Target, the DNA-binding transcriptional regulator YdaS (Cro superfamily) from Hyphomicrobiales, possibly a single domain: MNVVLAFALRKAGGRIALAKKLNISPQAISQWREVPVHRVLEIERITGLSRSDLRPDIYPPHDDPRSVA

Starting antibody Fv, numbered sequentially along each chain: VH: EVQLQQSGPELEKPGASVKISCKASGYTLNTLFSNWVKQSNGKSLEWIGNIDTDDGDTSYNQKFKGRATLTVDKSSSTAYMQLKSLTSEDSAVYYCARIDEKHMTIAYWGQGTTLTVSS VL: DIQMTQSPASLSASVGETVTITCRASKNVYRKLAWYQQKQGKSPQLLVYNGRNLLEGVPSRFSGSGSGTQFSLKINSLQPEDFGSYYCQHHKDVRGTFGGGTKLEIK

Predicted structure:
């Protein structure tokens, strides 16, 4: 589990609470190592954690060299 | 605003076990994971493992797996590290440390606990 | 686990000089790289996170750079209080390993 996913779970109120907000099972979340790409924007809305923190491989920070190139 | 207070120095013999405590105080709501770090002779920092302070899930450095046990008592905001089968190579300063939400990395360190293992 | 290789292991410099410390990760850590300062007899303290973001209160003569696997910490115009040890650590995942450290000594 990466660090940002652990904080996302806490900010959502735990695994069960996040599962309810996403309309999926808690067991599905238990299998995550990182925030799934198709859930990034919804989890950003739920938790306030930025998309660049949640998945920097998909949403590089504005000043990341990869985001320019 | 988070303070981590560790238990005092330990002197042990080879083969013994030790349990070091780390009590968190202050605004801990924006912190997660109690990390444990070894520093030998003021040199490199070696990550031992961590425990998720919410659900008790643990991760260990393979070097310490089987000898180190991390636990947390949420009611007292205290994390513990037990280290078994001590050798003189375990003589070091041991830190607890917490990851904070803003930085997503270790931002709060305990004062360190000196462990001396000698025959 | 991700291995962190830090260089140099030690460095001597005079007040007013500029120094650079480097850190290499064995795998891509994006910008999730932190720098810590440890003064003798004290616990480590966070200086930089996310590769280049200074912690509040850290002097602007410190700067972090890099991404992916190559990172640097630059200290411009060294002050007496800057001497001590420096460590990098990745924070891509919960298994954050450290570099071997750099001891910065006064010449």
């Amino acid at each position: 589990m990466n660090v940002v996913l652990a904080f996302a779970l806490r900010k959502a109120g735990g695994r069960i609470a996040l599962a309810k907000k996403l309309n999926i099972s808690p067991q599905a979340i238990s299998q995550w190592r990182e925030v799934p790409v198709h859930r990034v924007l919804e989890i950003e809305r739920i938790t306030g954690l930025s998309r660049s923190d949640l998945r920097p491989d998909i949403y590089p920070p504005h000043d990341d060299p990869r985001s320019v190139a | 605003e988070v303070q981590l207070q560790q238990s005092g120095p330990e002197l042990e013999k080879p083969g013994a076990s030790v349990k070091i405590s780390c009590k968190a105080s202050g605004y801990t709501l924006n912190t997660l994971f109690s990390n444990w770090v070894k520093q030998s002779n003021g040199k490199s920092l070696e990550w031992i493992g961590n425990i998720d302070t919410d659900d008790g899930d643990t991760s260990y450095n393979q070097k310490f797996k089987g000898r180190a046990t991390l636990t947390v008592d949420k009611s007292s905001s205290t994390a513990y590290m037990q280290l078994k089968s001590l050798t003189s190579e375990d003589s070091a300063v041991y830190y607890c440390a917490r990851i904070d939400e803003k930085h997503m990395t270790i931002a709060y360190w305990g004062q360190g606990t000196t462990l001396t293992v000698s025959s | 686990d991700i291995q962190m290789t830090q260089s140099p292991a030690s460095l001597s410099a005079s007040v007013g000089e500029t120094v650079t410390i480097t850190c290499r990760a064995s795998k891509n850590v994006y910008r999730k790289l932190a720098w810590y300062q440890q003064k003798q007899g004290k616990s480590p303290q966070l200086l930089v996170y996310n590769g280049r973001n200074l912690l509040e209160g850290v002097p602007s003569r410190f700067s972090g750079s890099g991404s992916g696997t190559q990172f640097s910490l630059k200290i411009n115009s060294l002050q007496p209080e800057d001497f001590g040890s420096y460590y990098c650590q990745h924070h891509k995942d919960v298994r954050g390993t450290f570099g071997g450290g750099t001891k910065l000594e006064i010449k």

The site has two parts. The target's N-terminus and the helix carrying Val3, Ala6, Phe7, Arg10 and Lys11 face the heavy-chain loops and CDR-L3. A largely acidic stretch, including Asp53, Pro56, Asp57 and Asp63, faces CDR-L1 and CDR-L2. Every structure and binding effect here is a computed prediction, not a measurement. Each trial modifies the best design so far and is compared with it.

Problem: Light-chain Lys32 forms a salt bridge with target Asp53, while Lys92 grazes Asn2 and Val3. What does light-chain Lys32Tyr/Lys92Leu do?

Solution: Predicted binding is improved, and both mutations are kept. Tyr32 hydrogen-bonds to the target's Asp53 backbone and packs against Pro56. Leu92 rests on target Asn2, and backbone hydrogen bonds now join light-chain 92 to Val3 and 94 to Met1. Closer packing and backbone pairing probably outweigh the salt bridge, though neither mutation can be credited alone.

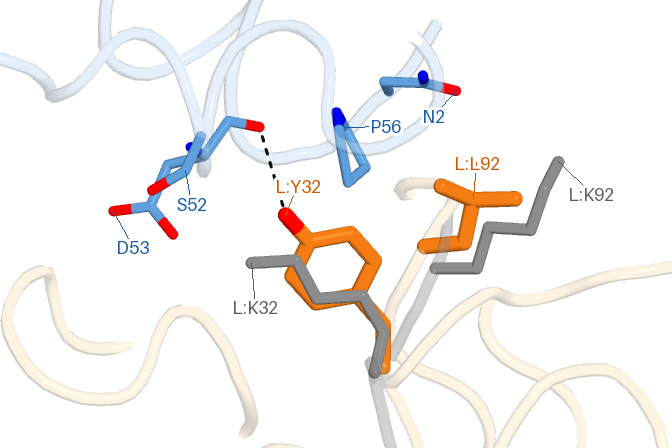
Light-chain Lys32Tyr/Lys92Leu near target Asn2, Asp53 and Pro56, with old side chains gray, new ones orange and target residues blue. The close-ups each come from a single predicted structure, whose polar contacts are dashed; the text follows the consensus of the predictions, so the two can differ.

Problem: Heavy-chain Thr53 brushes target Arg10, and light-chain Leu92 holds Asn2 and Val3. What follows from heavy-chain Thr53Ala with light-chain Leu92Ile?

Solution: The predicted effect is strongly negative. Ala53 makes no lasting contact, Ile92 only skims the target, and both N-terminal backbone hydrogen bonds disappear. Isoleucine branches next to the backbone, which may hinder that pairing, but Thr53Ala could contribute.

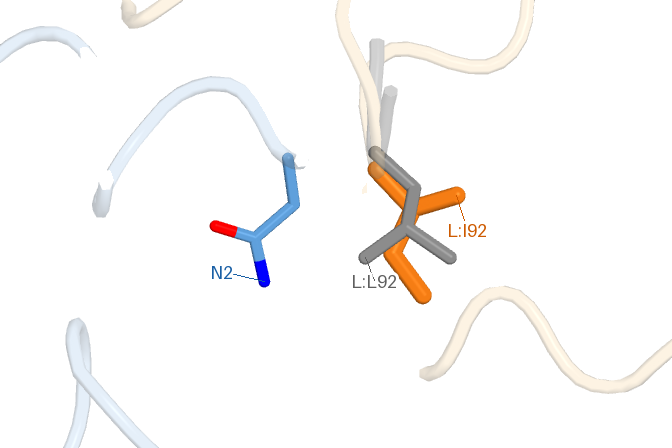
Light-chain Leu92Ile beside target Asn2.

Problem: Light-chain Tyr32 engages target Asp53 and Pro56, and heavy-chain Thr53 brushes Arg10. Heavy-chain Ala107 and light-chain Asn53 have no stable contacts. How does heavy-chain Thr53Pro/Ala107Val with light-chain Tyr32Lys/Asn53Phe fare?

Solution: It is predicted to diminish binding sharply. None of the new residues holds the target, and Lys32 does not regain its original salt bridge. Losing the tyrosine is a plausible cause, and proline may also distort CDR-H2.

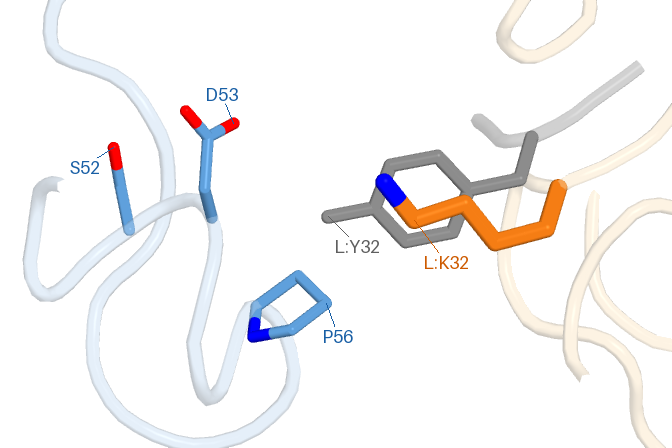
Light-chain Tyr32Lys with target Ser52, Asp53 and Pro56.

Problem: Heavy-chain Leu32 lies against target Ala6, Phe7 and Arg10, and Thr53 brushes Arg10. Heavy-chain Ile99 and Glu101 touch Phe7, with Glu101 also pairing with Lys11. What about heavy-chain Leu32Tyr/Thr53Ile/Ile99Val/Glu101Leu?

Solution: This is computed to be highly unfavorable. The complex has no reliable predicted arrangement, so new contacts cannot be read. Altering three neighbors of target Phe7 together may spoil the fit to the helix.

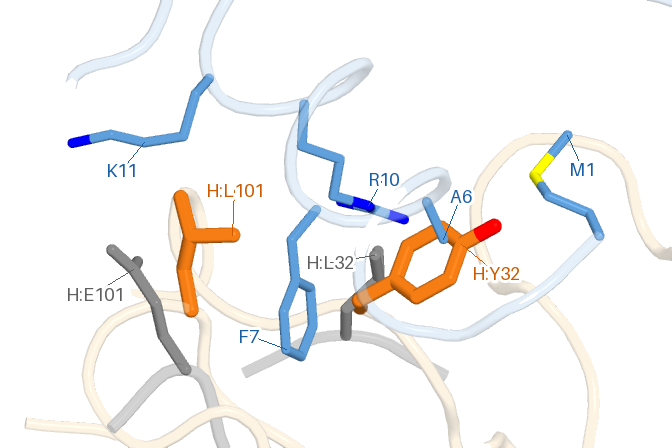
Heavy-chain Leu32Tyr/Glu101Leu with target Ala6, Phe7, Arg10 and Lys11.

Problem: The backbone of heavy-chain Leu29 hydrogen-bonds to target Arg10, and Phe33 covers Ala6. What happens with heavy-chain Leu29Tyr/Phe33Val?

Solution: Predicted binding is greatly reduced. Tyr29 keeps the backbone bond, but Val33 scarcely reaches target Ala6, and the light chain loses its backbone bonds to Met1 and Val3. An alanine offers little surface, so it may need a large partner to fill the space above it.

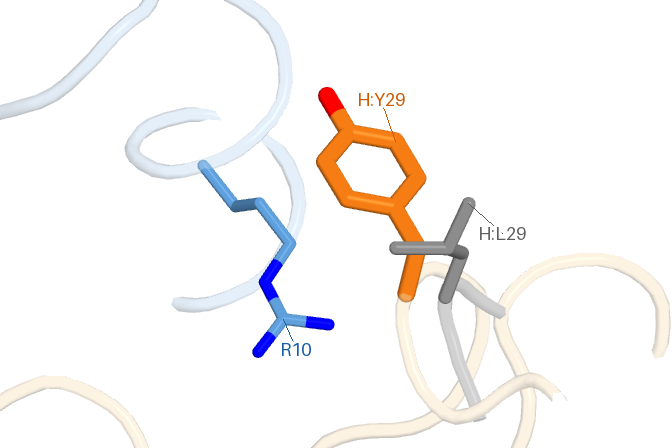
Heavy-chain Leu29Tyr next to target Arg10.

Problem: Light-chain Asp93 has only glancing contact with target Met1, Asn2 and Val3. How does Asp93Glu, one methylene longer, compare?

Solution: The mutation is predicted to boost binding and is carried forward. Glu93 touches the same residues just as lightly, and light-chain Tyr32 loses its bond to the target's Asp53 backbone. The contacts do not explain the gain.

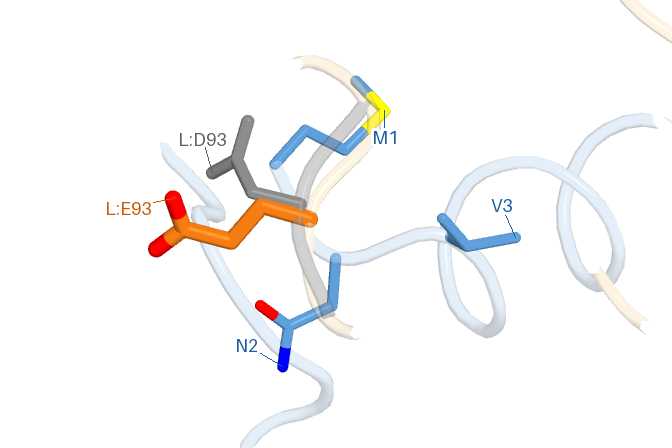
Light-chain Asp93Glu alongside target Met1, Asn2 and Val3.

Problem: Light-chain Val94 packs on target Val3 and pairs with the Met1 backbone. Heavy-chain Leu29 bonds to Arg10 through its backbone, while heavy-chain Asp52 and Ala107 make no steady contact. What comes of heavy-chain Leu29Glu/Asp52Asn/Ala107Val with light-chain Val94Ile?

Solution: The predicted effect is positive, and all four stay. Ile94 preserves the valine's contacts and adds packing on target Met1. Glu29 retains its backbone bond, while Asn52 and Val107 remain out of contact. Elsewhere, heavy-chain Met104 settles against target Phe7, and light-chain Tyr30 leaves Arg66. Extra hydrophobic contact is a likely contributor, but the mutations' shares cannot be separated.

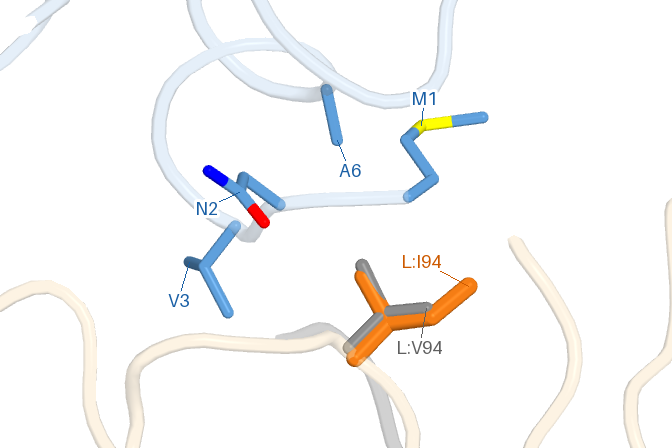
Light-chain Val94Ile with target Met1, Asn2, Val3 and Ala6.

Problem: Heavy-chain Glu29 bonds to target Arg10, Phe33 covers Ala6, Asp100 grazes Phe7, and Glu101 contacts Phe7 and Lys11. What is the effect of heavy-chain Glu29Phe/Phe33Leu/Asp100Asn/Glu101Asp?

Solution: The set is computed to be very unfavorable. Phe29 keeps the backbone bond, Asn100 still grazes target Phe7, and Asp101 keeps the salt bridge but no longer packs on Lys11. Leu33 hardly meets Ala6, and heavy-chain Met104 slips off Phe7. As with Val33, removing the ring may loosen the fit, though neither trial isolates it.

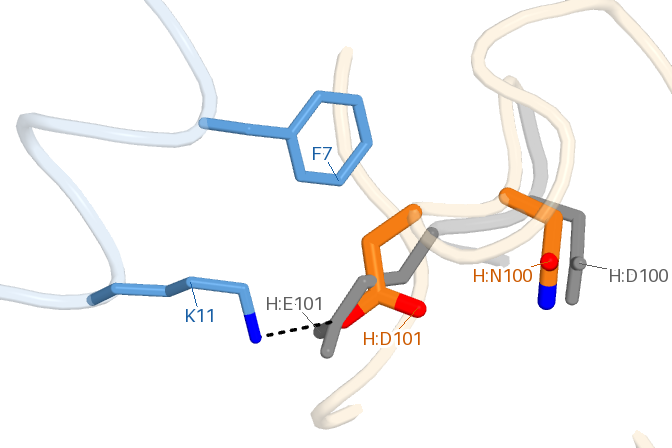
Heavy-chain Asp100Asn/Glu101Asp near target Phe7 and Lys11.

Problem: Light-chain Asn53, in CDR-L2, has no persistent contact with the target. What does Asn53Ile do?

Solution: Predicted binding is essentially unchanged, and the mutation is not kept. Ile53 also stays clear of the target, so its hydrophobic surface presumably has nothing to bury against.

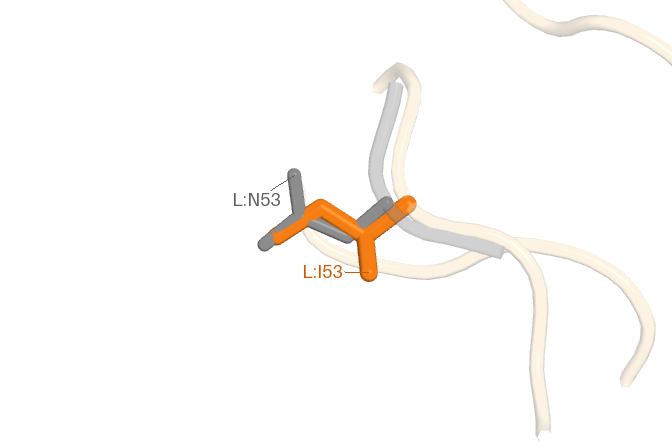
Light-chain Asn53Ile, with no target residue close enough to draw.

Problem: Light-chain Leu92 packs on target Asn2 and pairs with the Val3 backbone. How does Leu92Thr fare?

Solution: Predicted binding is reduced. Thr92 loses both interactions, and light-chain Ile94 loses its bond to target Met1. Threonine, like isoleucine, branches beside the backbone, and both disrupt the same bonds. This suggests that side-chain shape here supports the backbone pairing.

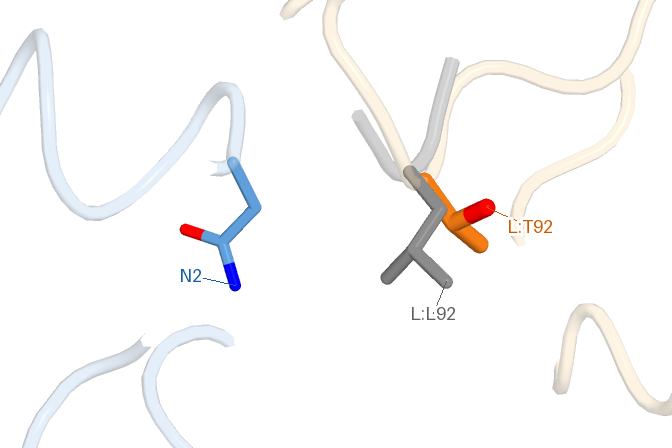
Light-chain Leu92Thr beside target Asn2.

Problem: Light-chain Tyr30 lies on target Pro56 and Asp57. Light-chain His91 grazes Val3, light-chain Glu93 the N-terminus, and heavy-chain Asp100 Phe7. What follows from heavy-chain Asp100Asn with light-chain Tyr30Lys/His91Thr/Glu93Arg?

Solution: These mutations are predicted to diminish binding substantially. Lys30 forms salt bridges with target Glu34 and Asp57, but it leaves Pro56 and sits near the like-charged Arg55. Thr91 loses touch, while Asn100 and Arg93 remain marginal. Light-chain Arg31 and Tyr32 both lose their bonds to target Asp53, so the new charge pairs may come at the expense of a better arrangement.

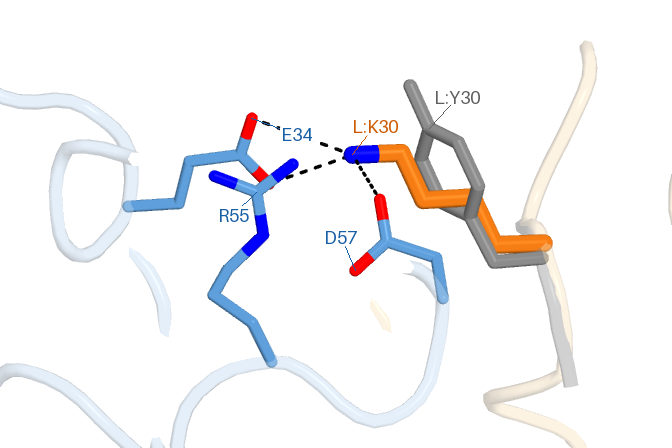
Light-chain Tyr30Lys with target Glu34, Arg55 and Asp57, the old binder overlaid on the new pose.

Problem: Light-chain Arg31 at this stage forms a salt bridge with target Asp53 and packs against Pro61. What happens with Arg31Tyr?

Solution: The predicted effect is about neutral, so arginine stays. Tyr31 hydrogen-bonds to target Asp53 and the Ser52 and Asp53 backbones, and packs on Pro56 and Pro61. However, light-chain Tyr32 loses its bond to Asp53, and light-chain Arg52 its salt bridge with Asp63. Gains and losses seem to cancel.

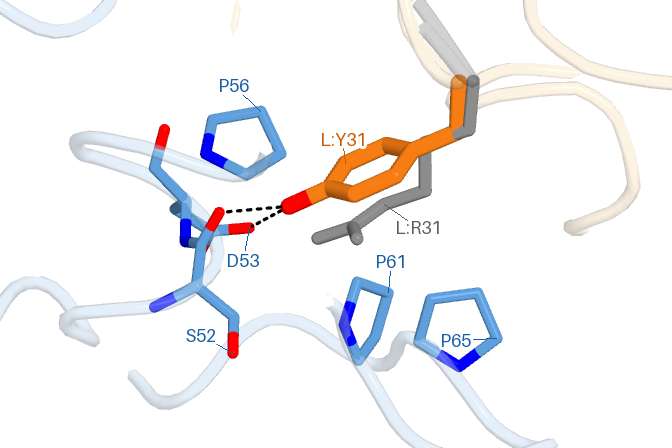
Light-chain Arg31Tyr among target Ser52, Asp53, Pro56 and Pro61.

Problem: With light-chain Arg31 still contacting target Asp53 and Pro61, how does Arg31Leu compare?

Solution: It is computed to be unfavorable. Leu31 makes no stable contact. Arginine and tyrosine both have reach and a hydrogen-bond donor for target Asp53, and those features, more than charge itself, appear to matter.

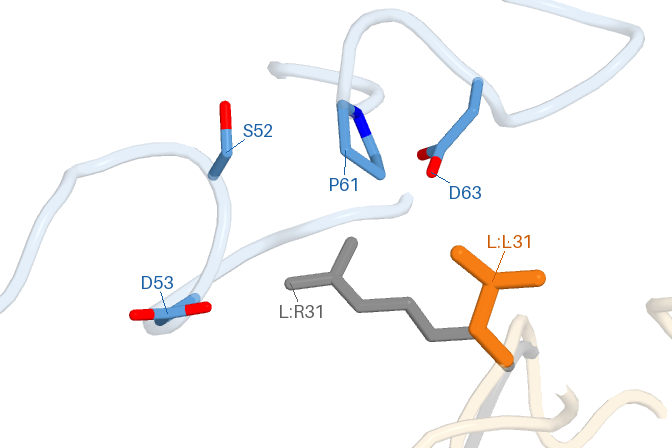
Light-chain Arg31Leu near target Ser52, Asp53, Pro61 and Asp63.

Problem: Light-chain Tyr32 now hydrogen-bonds to target Asp53 and the Ser52 backbone, and packs on Pro56. What does Tyr32Asp do?

Solution: Predicted binding is markedly reduced. Asp32 keeps none of these contacts. It is short and brings negative charge toward an acidic patch. Since lysine also lost contact here, the ring and hydroxyl probably matter beyond any charge effect.

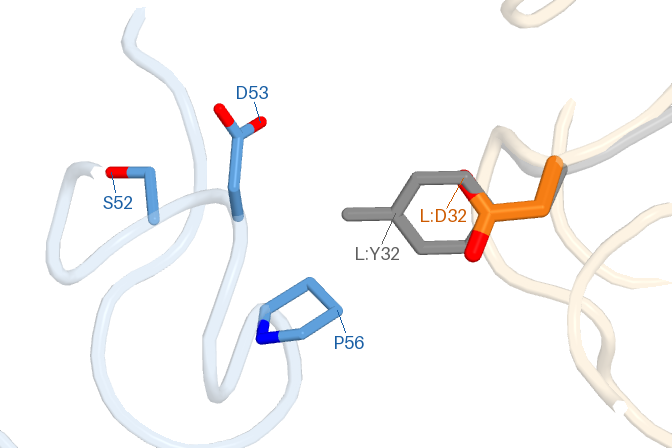
Light-chain Tyr32Asp with target Ser52, Asp53 and Pro56.

Problem: Light-chain Leu92 engages target Asn2 and Val3, while Glu93 skims the N-terminus. What comes of light-chain Leu92Tyr/Glu93Asn?

Solution: The predicted effect is severely negative. Tyr92 keeps the backbone bond to target Val3, but Asn93 takes over the packing on Asn2, and heavy-chain Met104 loses Phe7. The ring may fit poorly, or losing Glu93 may be costly; the contacts cannot settle which.

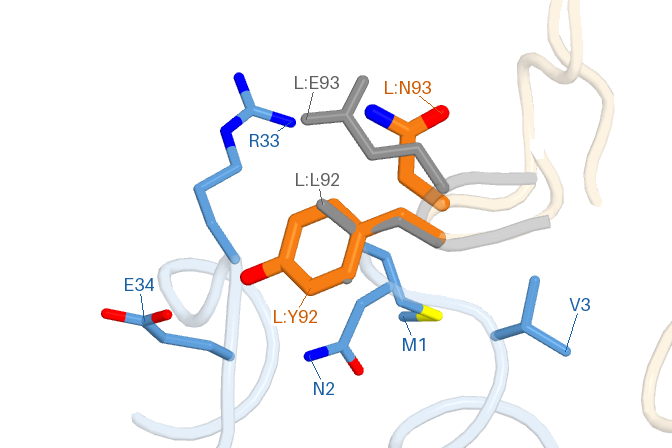
Light-chain Leu92Tyr/Glu93Asn with target Met1, Asn2, Val3, Arg33 and Glu34.

Problem: Heavy-chain Glu101 packs on target Phe7 and Lys11 and forms a salt bridge with the latter. What is the effect of Glu101Asp alone?

Solution: Predicted binding is roughly unchanged, and glutamate is retained. Asp101 still packs on target Phe7 but lets go of Lys11, so that salt bridge seems to add little. The large drop in the earlier trial containing Glu101Asp probably arose from its other mutations or their combination.

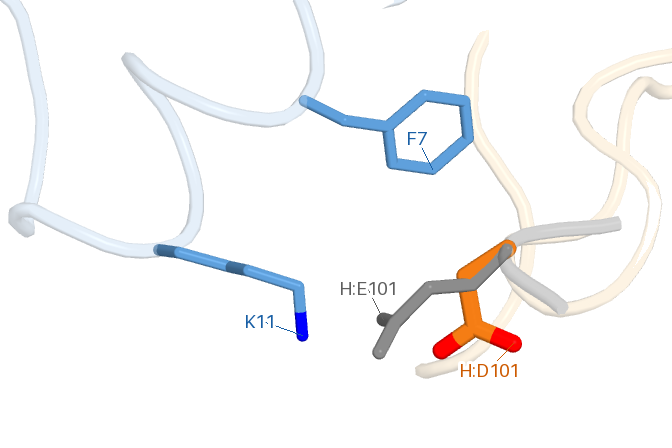
Heavy-chain Glu101Asp beside target Phe7 and Lys11.

Problem: Heavy-chain Leu32 and Phe33 cover the target helix around Ala6. Light-chain Arg31 contacts Asp53 and Pro61, and Leu92 contacts Asn2 and Val3. How does heavy-chain Leu32Asn/Phe33Asn with light-chain Arg31Phe/Leu92Tyr fare?

Solution: The combination is computed to be strongly unfavorable, and no dependable pose emerges. Asparagines likely suit the hydrophobic helix face poorly, and phenylalanine cannot donate a hydrogen bond to target Asp53, but no single cause can be assigned.

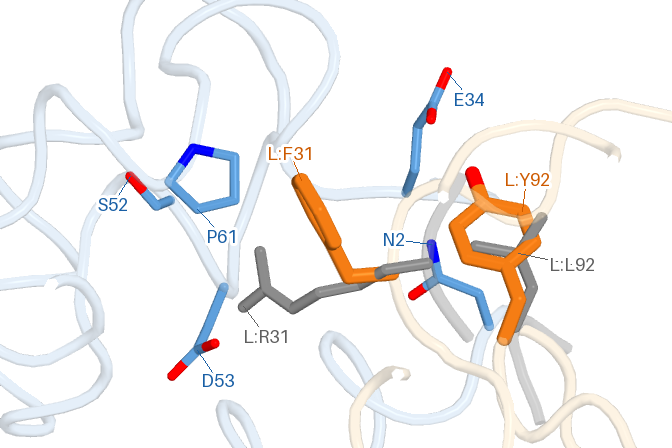
Light-chain Arg31Phe/Leu92Tyr with target Asn2, Ser52, Asp53 and Pro61.

Problem: Heavy-chain Glu29 bonds to target Arg10, and Leu32 spans Ala6, Phe7 and Arg10. Light-chain Tyr30 and Arg31 together contact Asp53, Pro56, Asp57 and Pro61. What about heavy-chain Glu29Lys/Leu32Ala with light-chain Tyr30Asn/Arg31Thr?

Solution: This is predicted to diminish binding heavily. Lys29 keeps the backbone bond, but Ala32 reaches only target Arg10, and Asn30 and Thr31 make only fleeting contact. Further polar bonds to target Arg10, Asp53 and Asp63 vanish. Shorter side chains probably weaken both parts of the interface at once.

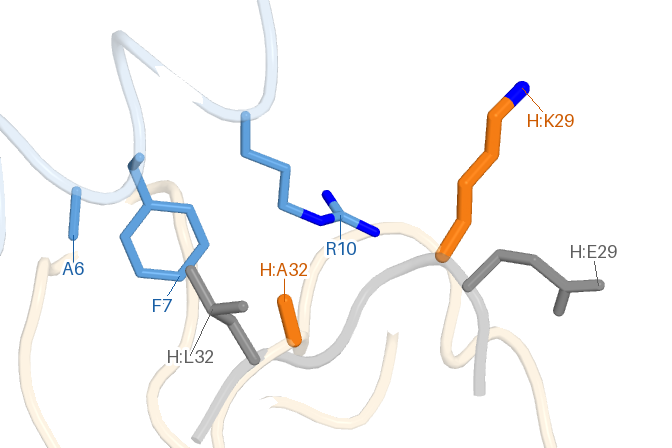
Heavy-chain Glu29Lys/Leu32Ala with target Ala6, Phe7 and Arg10.

The best design overall carries heavy-chain Leu29Glu/Asp52Asn/Ala107Val and light-chain Lys32Tyr/Lys92Leu/Asp93Glu/Val94Ile. Its predicted binding is greatly improved over the start, and its interface is modelled with confidence.

Final sequence: VH: EVQLQQSGPELEKPGASVKISCKASGYTENTLFSNWVKQSNGKSLEWIGNINTDDGDTSYNQKFKGRATLTVDKSSSTAYMQLKSLTSEDSAVYYCARIDEKHMTIVYWGQGTTLTVSS VL: DIQMTQSPASLSASVGETVTITCRASKNVYRYLAWYQQKQGKSPQLLVYNGRNLLEGVPSRFSGSGSGTQFSLKINSLQPEDFGSYYCQHHLEIRGTFGGGTKLEIK

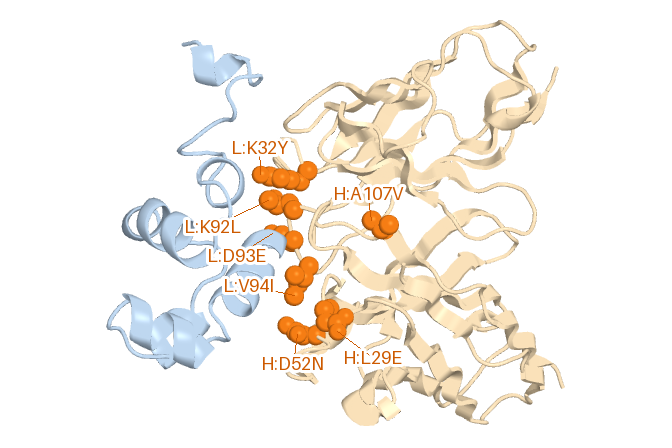
The whole final complex, with the target pale blue, the binder pale orange and side chains that differ from the start as orange spheres.

Against the target helix, the predictions favor substantial hydrophobic side chains: heavy-chain Leu32 and Phe33 over Ala6, with Leu32, Ile99 and Met104 around Phe7. The evidence here comes from combined mutations. Target Arg10 is held by heavy-chain Asp54 and the backbones of positions 29 and 31, while position 101 accepts either acidic residue.

At the target's N-terminus, they favor backbone pairing with light-chain Leu92 and Ile94, and glutamate over aspartate between them. At the acidic stretch, they favor tyrosine at light-chain 32, tyrosine at 30 against target Pro56, and a long hydrogen-bond donor, arginine or tyrosine, at 31.

The predictions argue against branching beside the backbone at light-chain 92, aspartate at light-chain 32, leucine at light-chain 31, and smaller or polar replacements at heavy-chain 32 and 33. They also discourage trading ring packing for salt bridges simply because the nearby target surface is acidic.